# Recognizing a helical face and a strand edge on an HK97-gp10 family protein

A site that combines nonpolar helices with an exposed β-strand edge poses two chemical problems. The helices call for side chains of complementary shape, while the strand calls for backbone hydrogen bonds in precise register. The target here, an HK97-gp10 family putative phage morphogenesis protein from Brevibacterium, presents both to a 67-residue minibinder.

Target sequence: MDGIQEWKNLGLDISRAGQRAHDKAAQAIGKTAADITADAKTYVPVDTGNLRASIGYDTYNQGDEMFAEIGPTANYGQHVELGTSRMAPQPYMAPAFNRRVTGFEQAMSKLAGEAIFPD

Starting binder: QLIKADGEGLTEGENEELVEKMIEESIEAIKEYYEKNKDPEIAKKMIEAMPDVVDALLKVKLKYYQQ

Structure prediction before any mutation:
Amino acid sequence: MDGIQEWKNLGLDISRAGQRAHDKAAQAIGKTAADITADAKTYVPVDTGNLRASIGYDTYNQGDEMFAEIGPTANYGQHVELGTSRMAPQPYMAPAFNRRVTGFEQAMSKLAGEAIFPD
Amino acid sequence: QLIKADGEGLTEGENEELVEKMIEESIEAIKEYYEKNKDPEIAKKMIEAMPDVVDALLKVKLKYYQQ
């Protein structure tokens, strides 16, 4: 196998670097969303079992953008997180998100180097 | 924006720092390829692909809510 042919084959793979980045990012965002969900379930007050059970995540595409949305479906989740005039805040989503976001950013920067090269 | 959050999220400066790190990782990977193959034309094509990679990574949005 000569180097000229190997180089030409690599050229085709380089043209797909953006698509590879997109595919790798989809895997990373899904893992991060799952980790945030798990952390939020451990942070939410134990006497809120229905709220805890309702914490989950969804991933979806909208146009050329990819989203992961994480949170509870129970309708009193913001009262627990932010508090009320009669209840002190008990944050569970914000700390779960903040714990994982730095690692997600680091993973995304590493993916930039990986996506340049074909697999 | 790579990441979007309800409540506290990334600032404009944090997004710029992430883009700089993405570029640094890509350049390091290209240098490693060049050291193995010593082909400046392929390295140039990899550099030309960097914007597409960074743009694709920046279209990923992470969001949370409390309802």

Structures and outcomes alike are computed rather than measured, with each effect drawn from a comparison of predicted interfaces.

The binder lays two helices against the target's helices and pairs its strand with the exposed edge. Each trial modifies the current lead, initially the starting binder, and substitutions carry forward only when the variant improves on it. Residues belong to the binder unless marked as the target's.

## 1. E8→D/Y33→K/V53→N

The predicted effect of E8→D/Y33→K/V53→N on binding is a large reduction. In the current lead, Y33 on the first helix rests against target L10 and F117, V53 on the second meets target A17, A112 and A115, and loop residue E8 grazes target F97. The variant has no reliable pose. Making two nonpolar contacts polar is a plausible cause, though the effects cannot be separated.

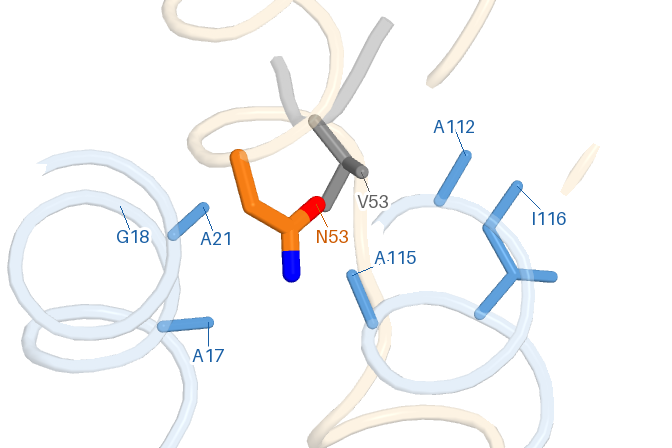
V53→N beside target A17, A112 and A115, with the old side chain gray, the new one orange and target residues blue. Throughout, dashed lines are the polar contacts of just the one model drawn; only those that persist from model to model count as bonds in the text.

## 2. V60→N

V60→N is classified by prediction as strongly affinity-reducing. V60, at the start of the binder's strand, nestles against target I29 and M108. Asparagine is similar in size, but its amide needs hydrogen-bond partners that these side chains are poorly suited to supply. That mismatch probably explains why the binder can no longer be placed with confidence.

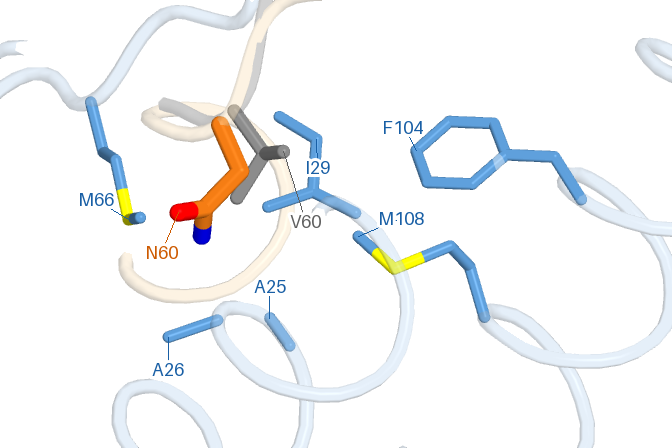
V60→N among target A25, I29, F104 and M108.

## 3. L18→Q/K61→W/L62→E

Under L18→Q/K61→W/L62→E, the interface is expected to become far weaker. L18 on the first helix touches target E105, K61 pairs its backbone with target M66 and A68, and L62 occupies a pocket formed by target I29, T32, I70, F97 and F104. No dependable complex emerges. Burying a carboxylate in that pocket is the likeliest liability, although it is not tested alone.

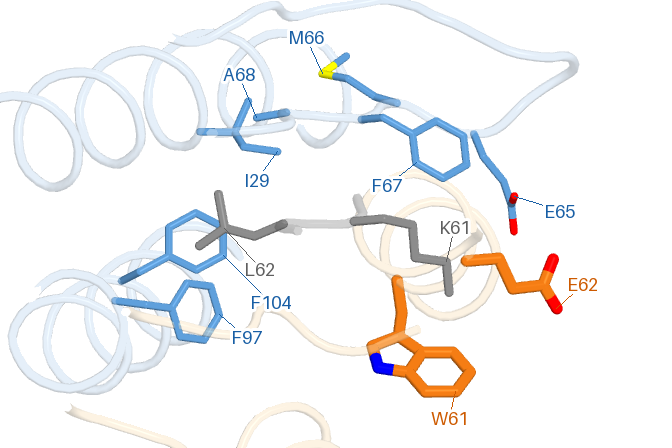
K61→W/L62→E laid onto the earlier pose, near target I29, F67, F97 and F104.

## 4. L2→F/A56→S/L57→N

When L2→F/A56→S/L57→N is modeled, the complex is greatly destabilized. L2 has no steady target contact, but on the second helix A56 sits against target G18 and L57 reaches target A21, M108, L111 and A112. The variant's placement is uncertain. Serine and asparagine presumably make this helix face more costly to remove from water.

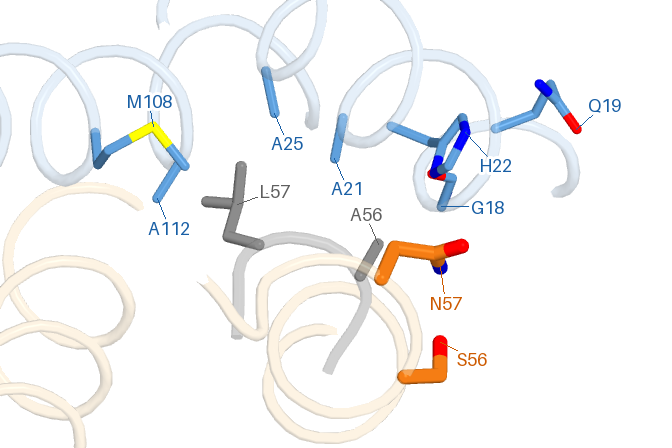
A56→S/L57→N laid onto the earlier pose, near target G18, A21, M108 and A112.

## 5. K59→F/L62→R/Y65→L

Judged against the current lead, K59→F/L62→R/Y65→L brings a large reduction in predicted binding. K59, ending the second helix, forms a salt bridge with target D64, and strand residue Y65 lies along target E69 to P72. The variant gives up that charge and that ring, and puts arginine where L62 fills the nonpolar pocket. Without a trustworthy pose, all three remain suspects.

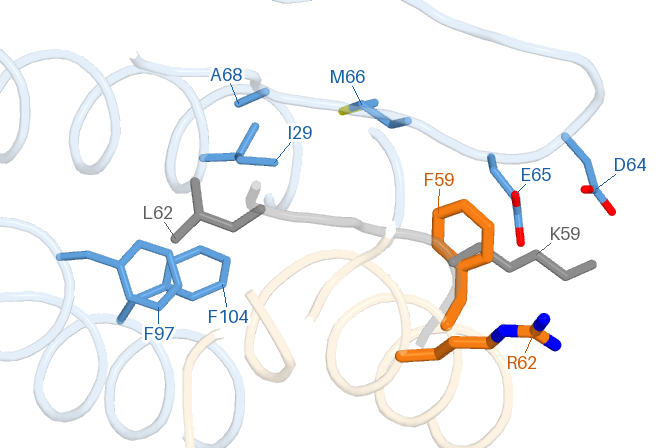
K59→F/L62→R laid onto the earlier pose, near target D64, E65, F97 and F104.

## 6. E8→R/E25→R/I42→L

The predicted classification of E8→R/E25→R/I42→L is affinity-enhancing, and the variant becomes the current lead. R8, like E8, only brushes target F97. On the first helix, R25 retains contact with target S109 but loses the salt bridge from E25 to target K110. On the second, L42 adds target I14 to existing contacts with target W7 and L10.

Elsewhere, binder L10 gains target F104 and E14 gains target V101, although E17 approaches the like charge of target E105. The added packing may account for the gain, but this trial credits no single substitution.

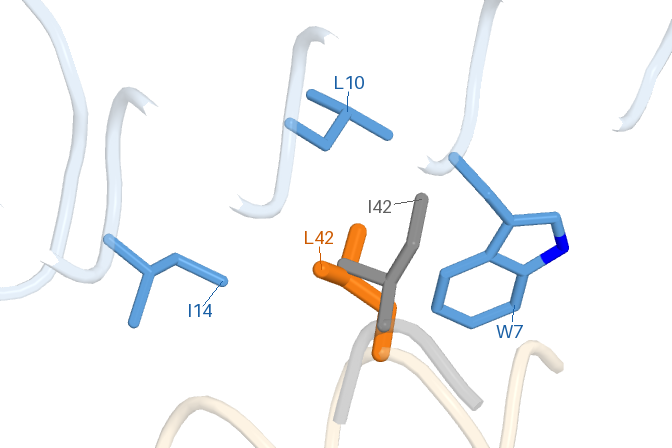
I42→L beside target W7, L10 and I14.

## 7. L42→I

Under L42→I, the interface is predicted to become stronger, and the reversion is carried forward. Position 42 trades target W7, L10 and I14 for target P118, while binder L10 loses a contact with target V101. These contacts do not readily explain the gain. Since isoleucine does better here, the preceding improvement appears to come from one or both arginines.

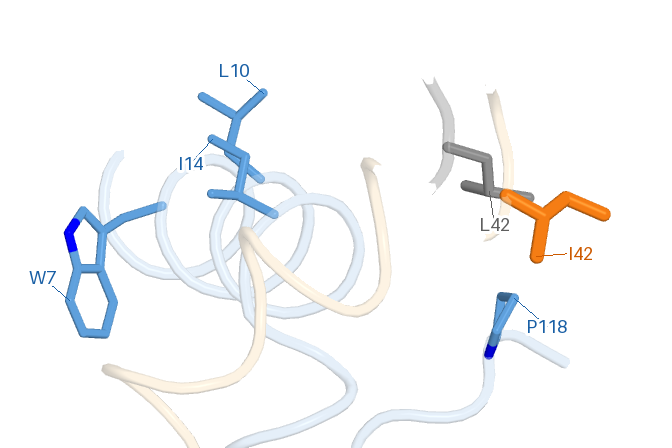
L42→I with target W7, L10, I14 and P118.

## 8. G9→L/R25→Q/K61→Y

Modeling G9→L/R25→Q/K61→Y gives a severely destabilized complex. In the current lead, G9 skims target F97, R25 touches target S109, and K61 lies against target F67 while forming a salt bridge with target E65. The variant finds no convincing pose. Tyrosine cannot preserve the ion pair, and replacing glycine may restrict the loop, so either could contribute.

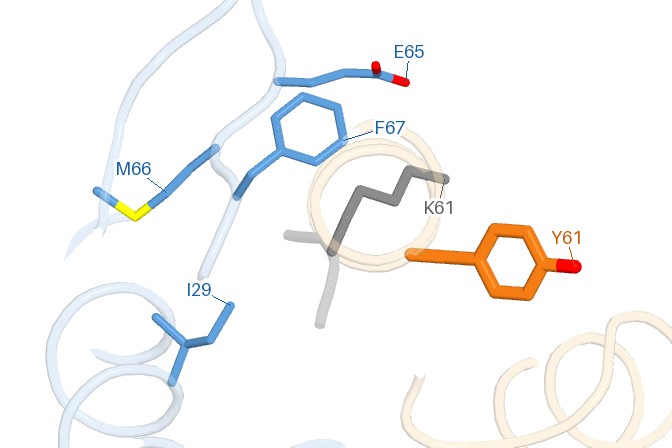
K61→Y laid onto the earlier pose, near target E65, M66 and F67.

## 9. A29→G/D52→E/L62→F

The computed effect of A29→G/D52→E/L62→F is a steep reduction in binding. A29 meets target G113 and F117, D52 glances off target I14 and G18, and L62 fills its pocket, here including target I36. The new contacts are unresolved. Phenylalanine may be the wrong shape for the pocket despite being nonpolar, and glycine may loosen the first helix.

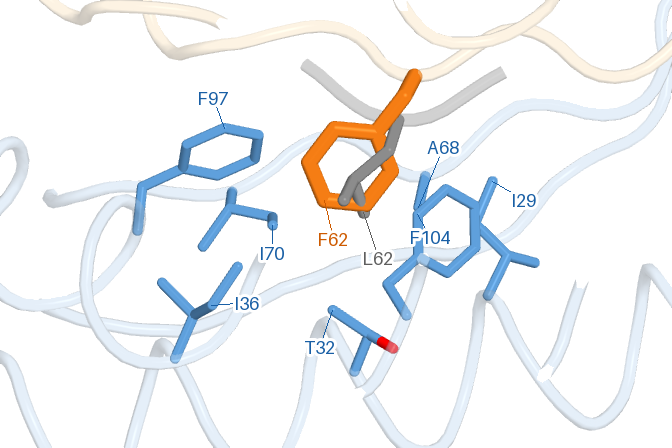
L62→F among target T32, I36, I70, F97 and F104.

## 10. S26→Q

S26→Q is predicted to be sharply affinity-reducing. S26, on the first helix, makes only light contact with target A112, G113 and I116, and with glutamine the binder has no well-defined placement. The longer side chain may be hard to accommodate among its present neighbors, but the contacts do not establish a cause.

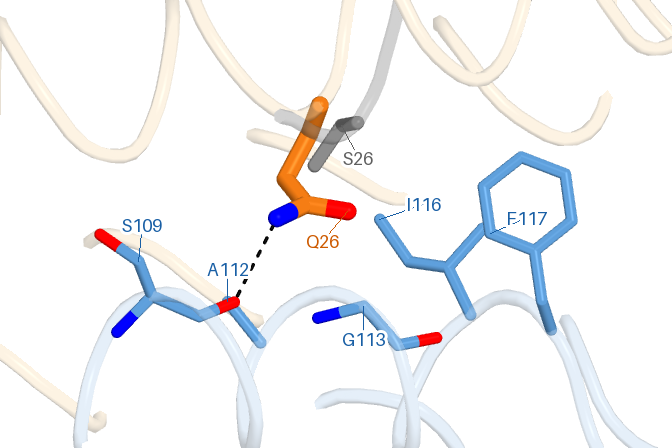
S26→Q beside target A112, G113 and I116.

## 11. A5→I/K21→R/I42→E

With A5→I/K21→R/I42→E, the modeled interface becomes much weaker. Loop position 5 gains only a slight touch on target Q78. On the first helix, the salt bridge from K21 to target E105 gives way to glancing contacts, and on the second, E42 loses target P118.

The strand also changes: V60 trades target A25 for target F104, K61 loses its salt bridge with target E65, and Y65 stops packing against target I70. The penalty may reflect these losses together.

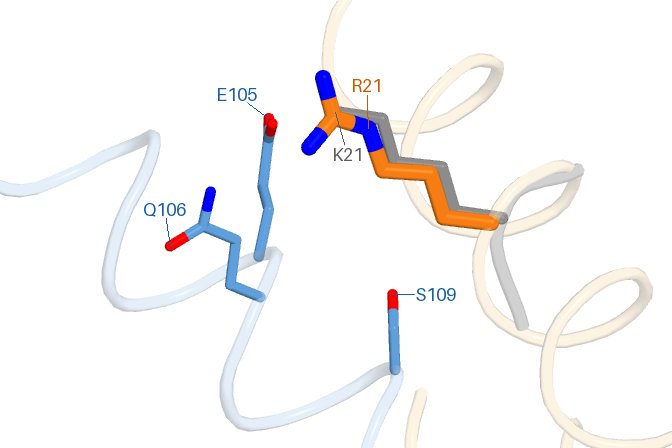
K21→R beside target E105, Q106 and S109.

## 12. S26→W/M46→F/K61→Y

When S26→W/M46→F/K61→Y is modeled, the complex is heavily destabilized. Rigid rings replace the small S26 near target A112, the flexible M46 on the second helix against target I116 and F117, and the charged K61 beside target E65. No credible pose remains, so crowding and the loss of an ion pair are only possible explanations.

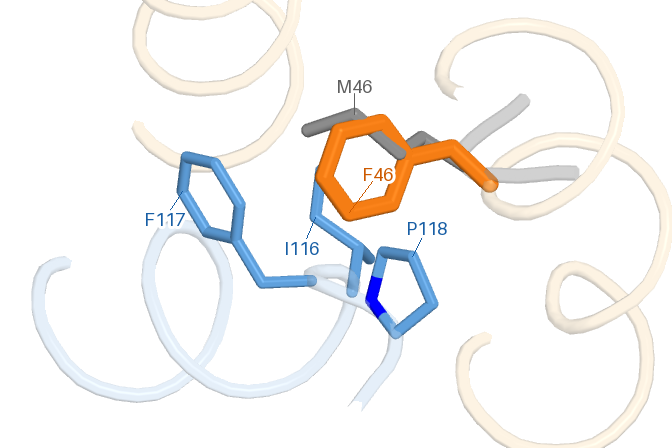
M46→F laid onto the earlier pose, near target I116, F117 and P118.

## 13. I42→P/L57→Q/Q66→N

Relative to the current lead, I42→P/L57→Q/Q66→N greatly reduces predicted binding. I42 touches target P118, L57 lies among target A21, M108, L111 and A112, and Q66, just past the strand, meets target Q78 and E81. The variant cannot be placed reliably. Proline may distort the second helix, while glutamine at 57, like asparagine earlier, brings an amide to a nonpolar patch.

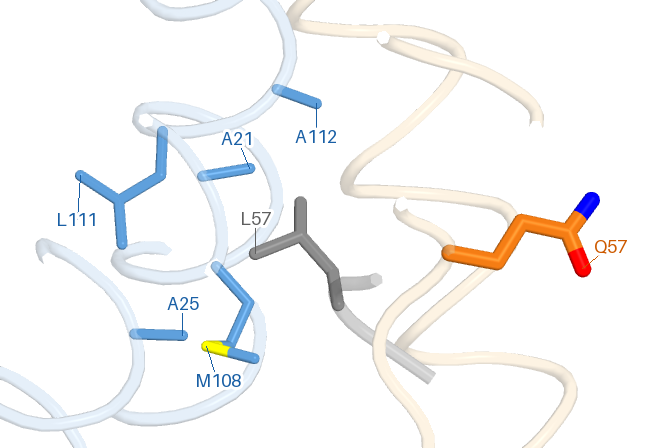
L57→Q laid onto the earlier pose, near target A21, M108, L111 and A112.

## 14. K4→R/R25→E/L62→N

K4→R/R25→E/L62→N is computed to be strongly affinity-reducing. Loop residue K4 forms a salt bridge with target E69, R25 touches target S109, and L62 contacts target I70, F97 and F104, among others. The variant's pose is undetermined. Because R4 conserves charge and E25 restores the starting residue, suspicion falls mainly on a polar side chain in the leucine pocket.

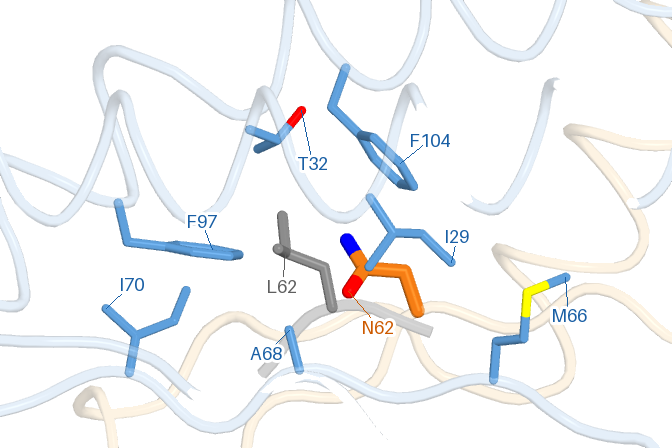
L62→N among target T32, I70, F97 and F104.

## 15. M46→R/L57→Q/Y64→Q

Under M46→R/L57→Q/Y64→Q, the interface is expected to weaken drastically. M46 covers target I116 and F117, L57 meets the patch around target L111, and strand residue Y64 lies against target I70, M93, A94 and F97. Turning three hydrophobic contacts polar at once probably explains why no clear pose survives.

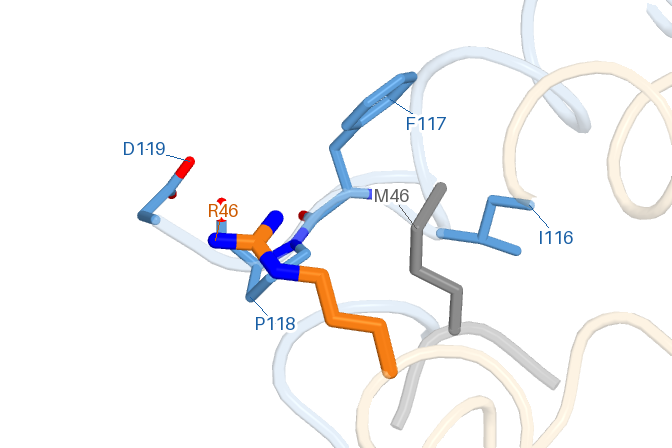
M46→R laid onto the earlier pose, near target I116, F117, P118 and D119.

## 16. L18→M/K61→Y/L62→F

Once L18→M/K61→Y/L62→F is modeled, the complex is far less stable. L18 beside target E105 changes conservatively, but K61 gives up the charge that pairs with target E65, and L62 acquires a ring. The resulting contacts are uncertain. Both strand substitutions appear in earlier unfavorable variants, suggesting that aromatics suit these positions poorly, although neither is isolated.

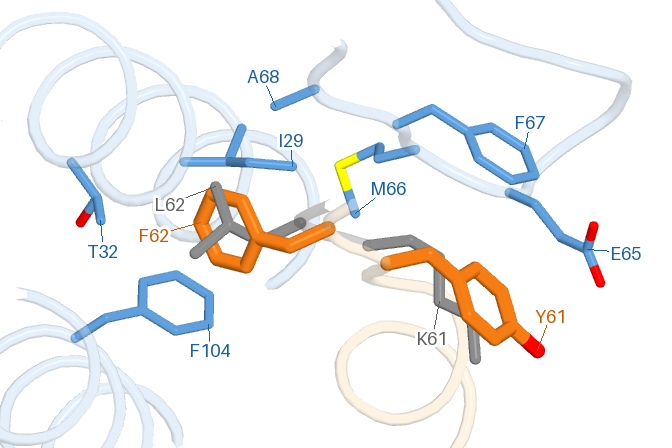
K61→Y/L62→F near target T32, E65, F67 and F104.

## 17. K4→Q/A29→F/K63→Q

The expected effect of K4→Q/A29→F/K63→Q on binding is a large reduction. K4 and strand residue K63 both form salt bridges with target E69, and A29 fits against target G113 and F117. The variant yields no dependable pose. Neutralizing both lysines could be responsible, as could forcing a ring into space occupied by a methyl group.

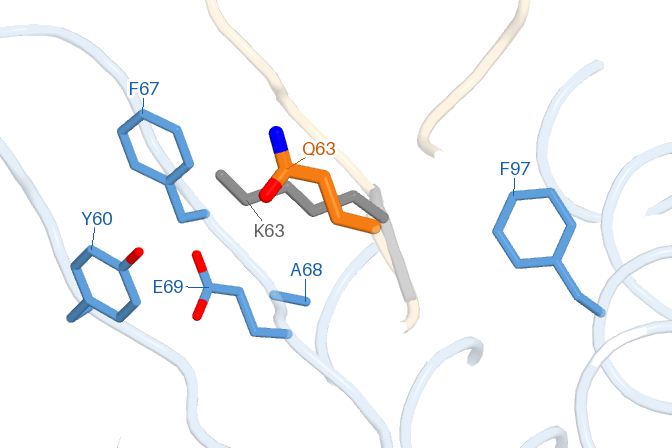
K63→Q beside target Y60, F67 and E69.

## 18. R8→E

Prediction classifies R8→E as severely affinity-reducing. In the current lead, R8 leans on target F97 and hydrogen-bonds to target N98, whereas E8 makes no steady contact. Binder L10 also loses target F104 and E14 loses target V101. M22 gains target M108 and E17 moves away from target E105, evidently without compensating. This single substitution shows that R8 matters here, perhaps by seating the surrounding loop against the target.

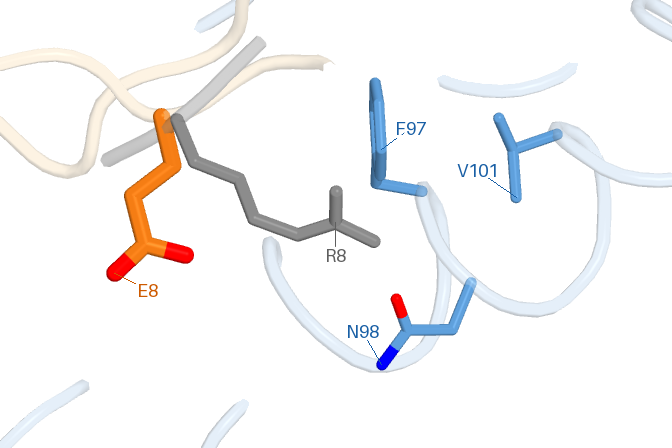
R8→E beside target F97, N98 and V101.

## 19. A5→Q/R25→A/S26→Q

Under A5→Q/R25→A/S26→Q, the interface is predicted to become stronger, and the variant becomes the current lead. Q5 brushes target Q78, A25 keeps the contact with target S109, and Q26 packs against target A112 and I116, which serine only grazed. Binder L10, L18 and V60 gain target F97, M108 and H22, respectively. L57 and V60 lose target M108, and R8 loses its hydrogen bond to target N98, so that bond appears dispensable.

S26→Q alone is strongly unfavorable in trial 10, so its effect depends on context. Shrinking the adjacent R25 may give glutamine room, though Q5 could also contribute.

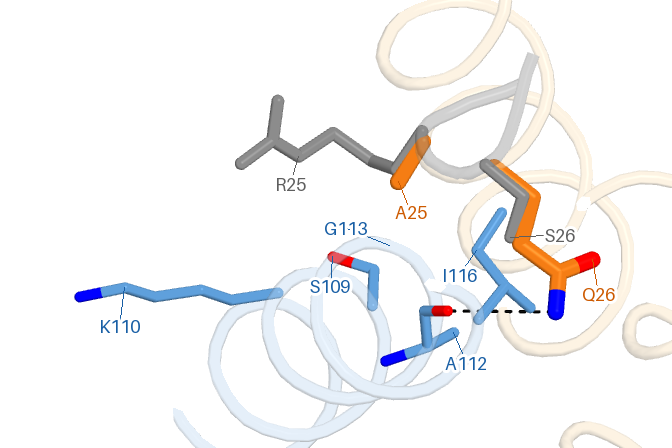
R25→A/S26→Q beside target S109, A112 and I116.

## What this target wants from a binder

The best design overall is the variant from trial 19. It differs from the start by A5→Q/E8→R/E25→A/S26→Q and has a far better predicted interface, modeled with confidence.

Final binder: QLIKQDGRGLTEGENEELVEKMIEAQIEAIKEYYEKNKDPEIAKKMIEAMPDVVDALLKVKLKYYQQ

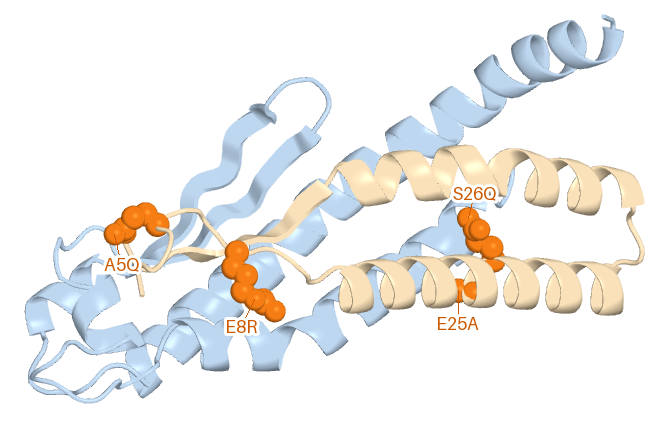
The whole final complex, with the target pale blue, the binder pale orange and side chains that differ from the start as orange spheres.

The predictions favor a strand whose backbone pairs with target M66, A68 and I70 and whose two faces differ in chemistry. On one face, V60, L62 and Y64 supply hydrophobic packing, with valine at 60 supported by a single substitution and leucine at 62 by repeated combined trials. Along the other, K59, K61 and K63 offer positive charge near target D64, E65 and E69, and Y65 extends the contact.

On the helices, they favor a small A29 and nonpolar I42, M46, V53 and L57, with Y33 against target F117. Arginine is preferred to glutamate at loop position 8, and glutamine at 26 is favored only in the company of Q5 and A25.

They disfavor polar or charged side chains at the nonpolar anchors, new aromatic bulk at close-fitting positions, and removal of the lysines facing acidic target residues. Most of these cautions rest on grouped substitutions, so they describe patterns more securely than they describe individual residues.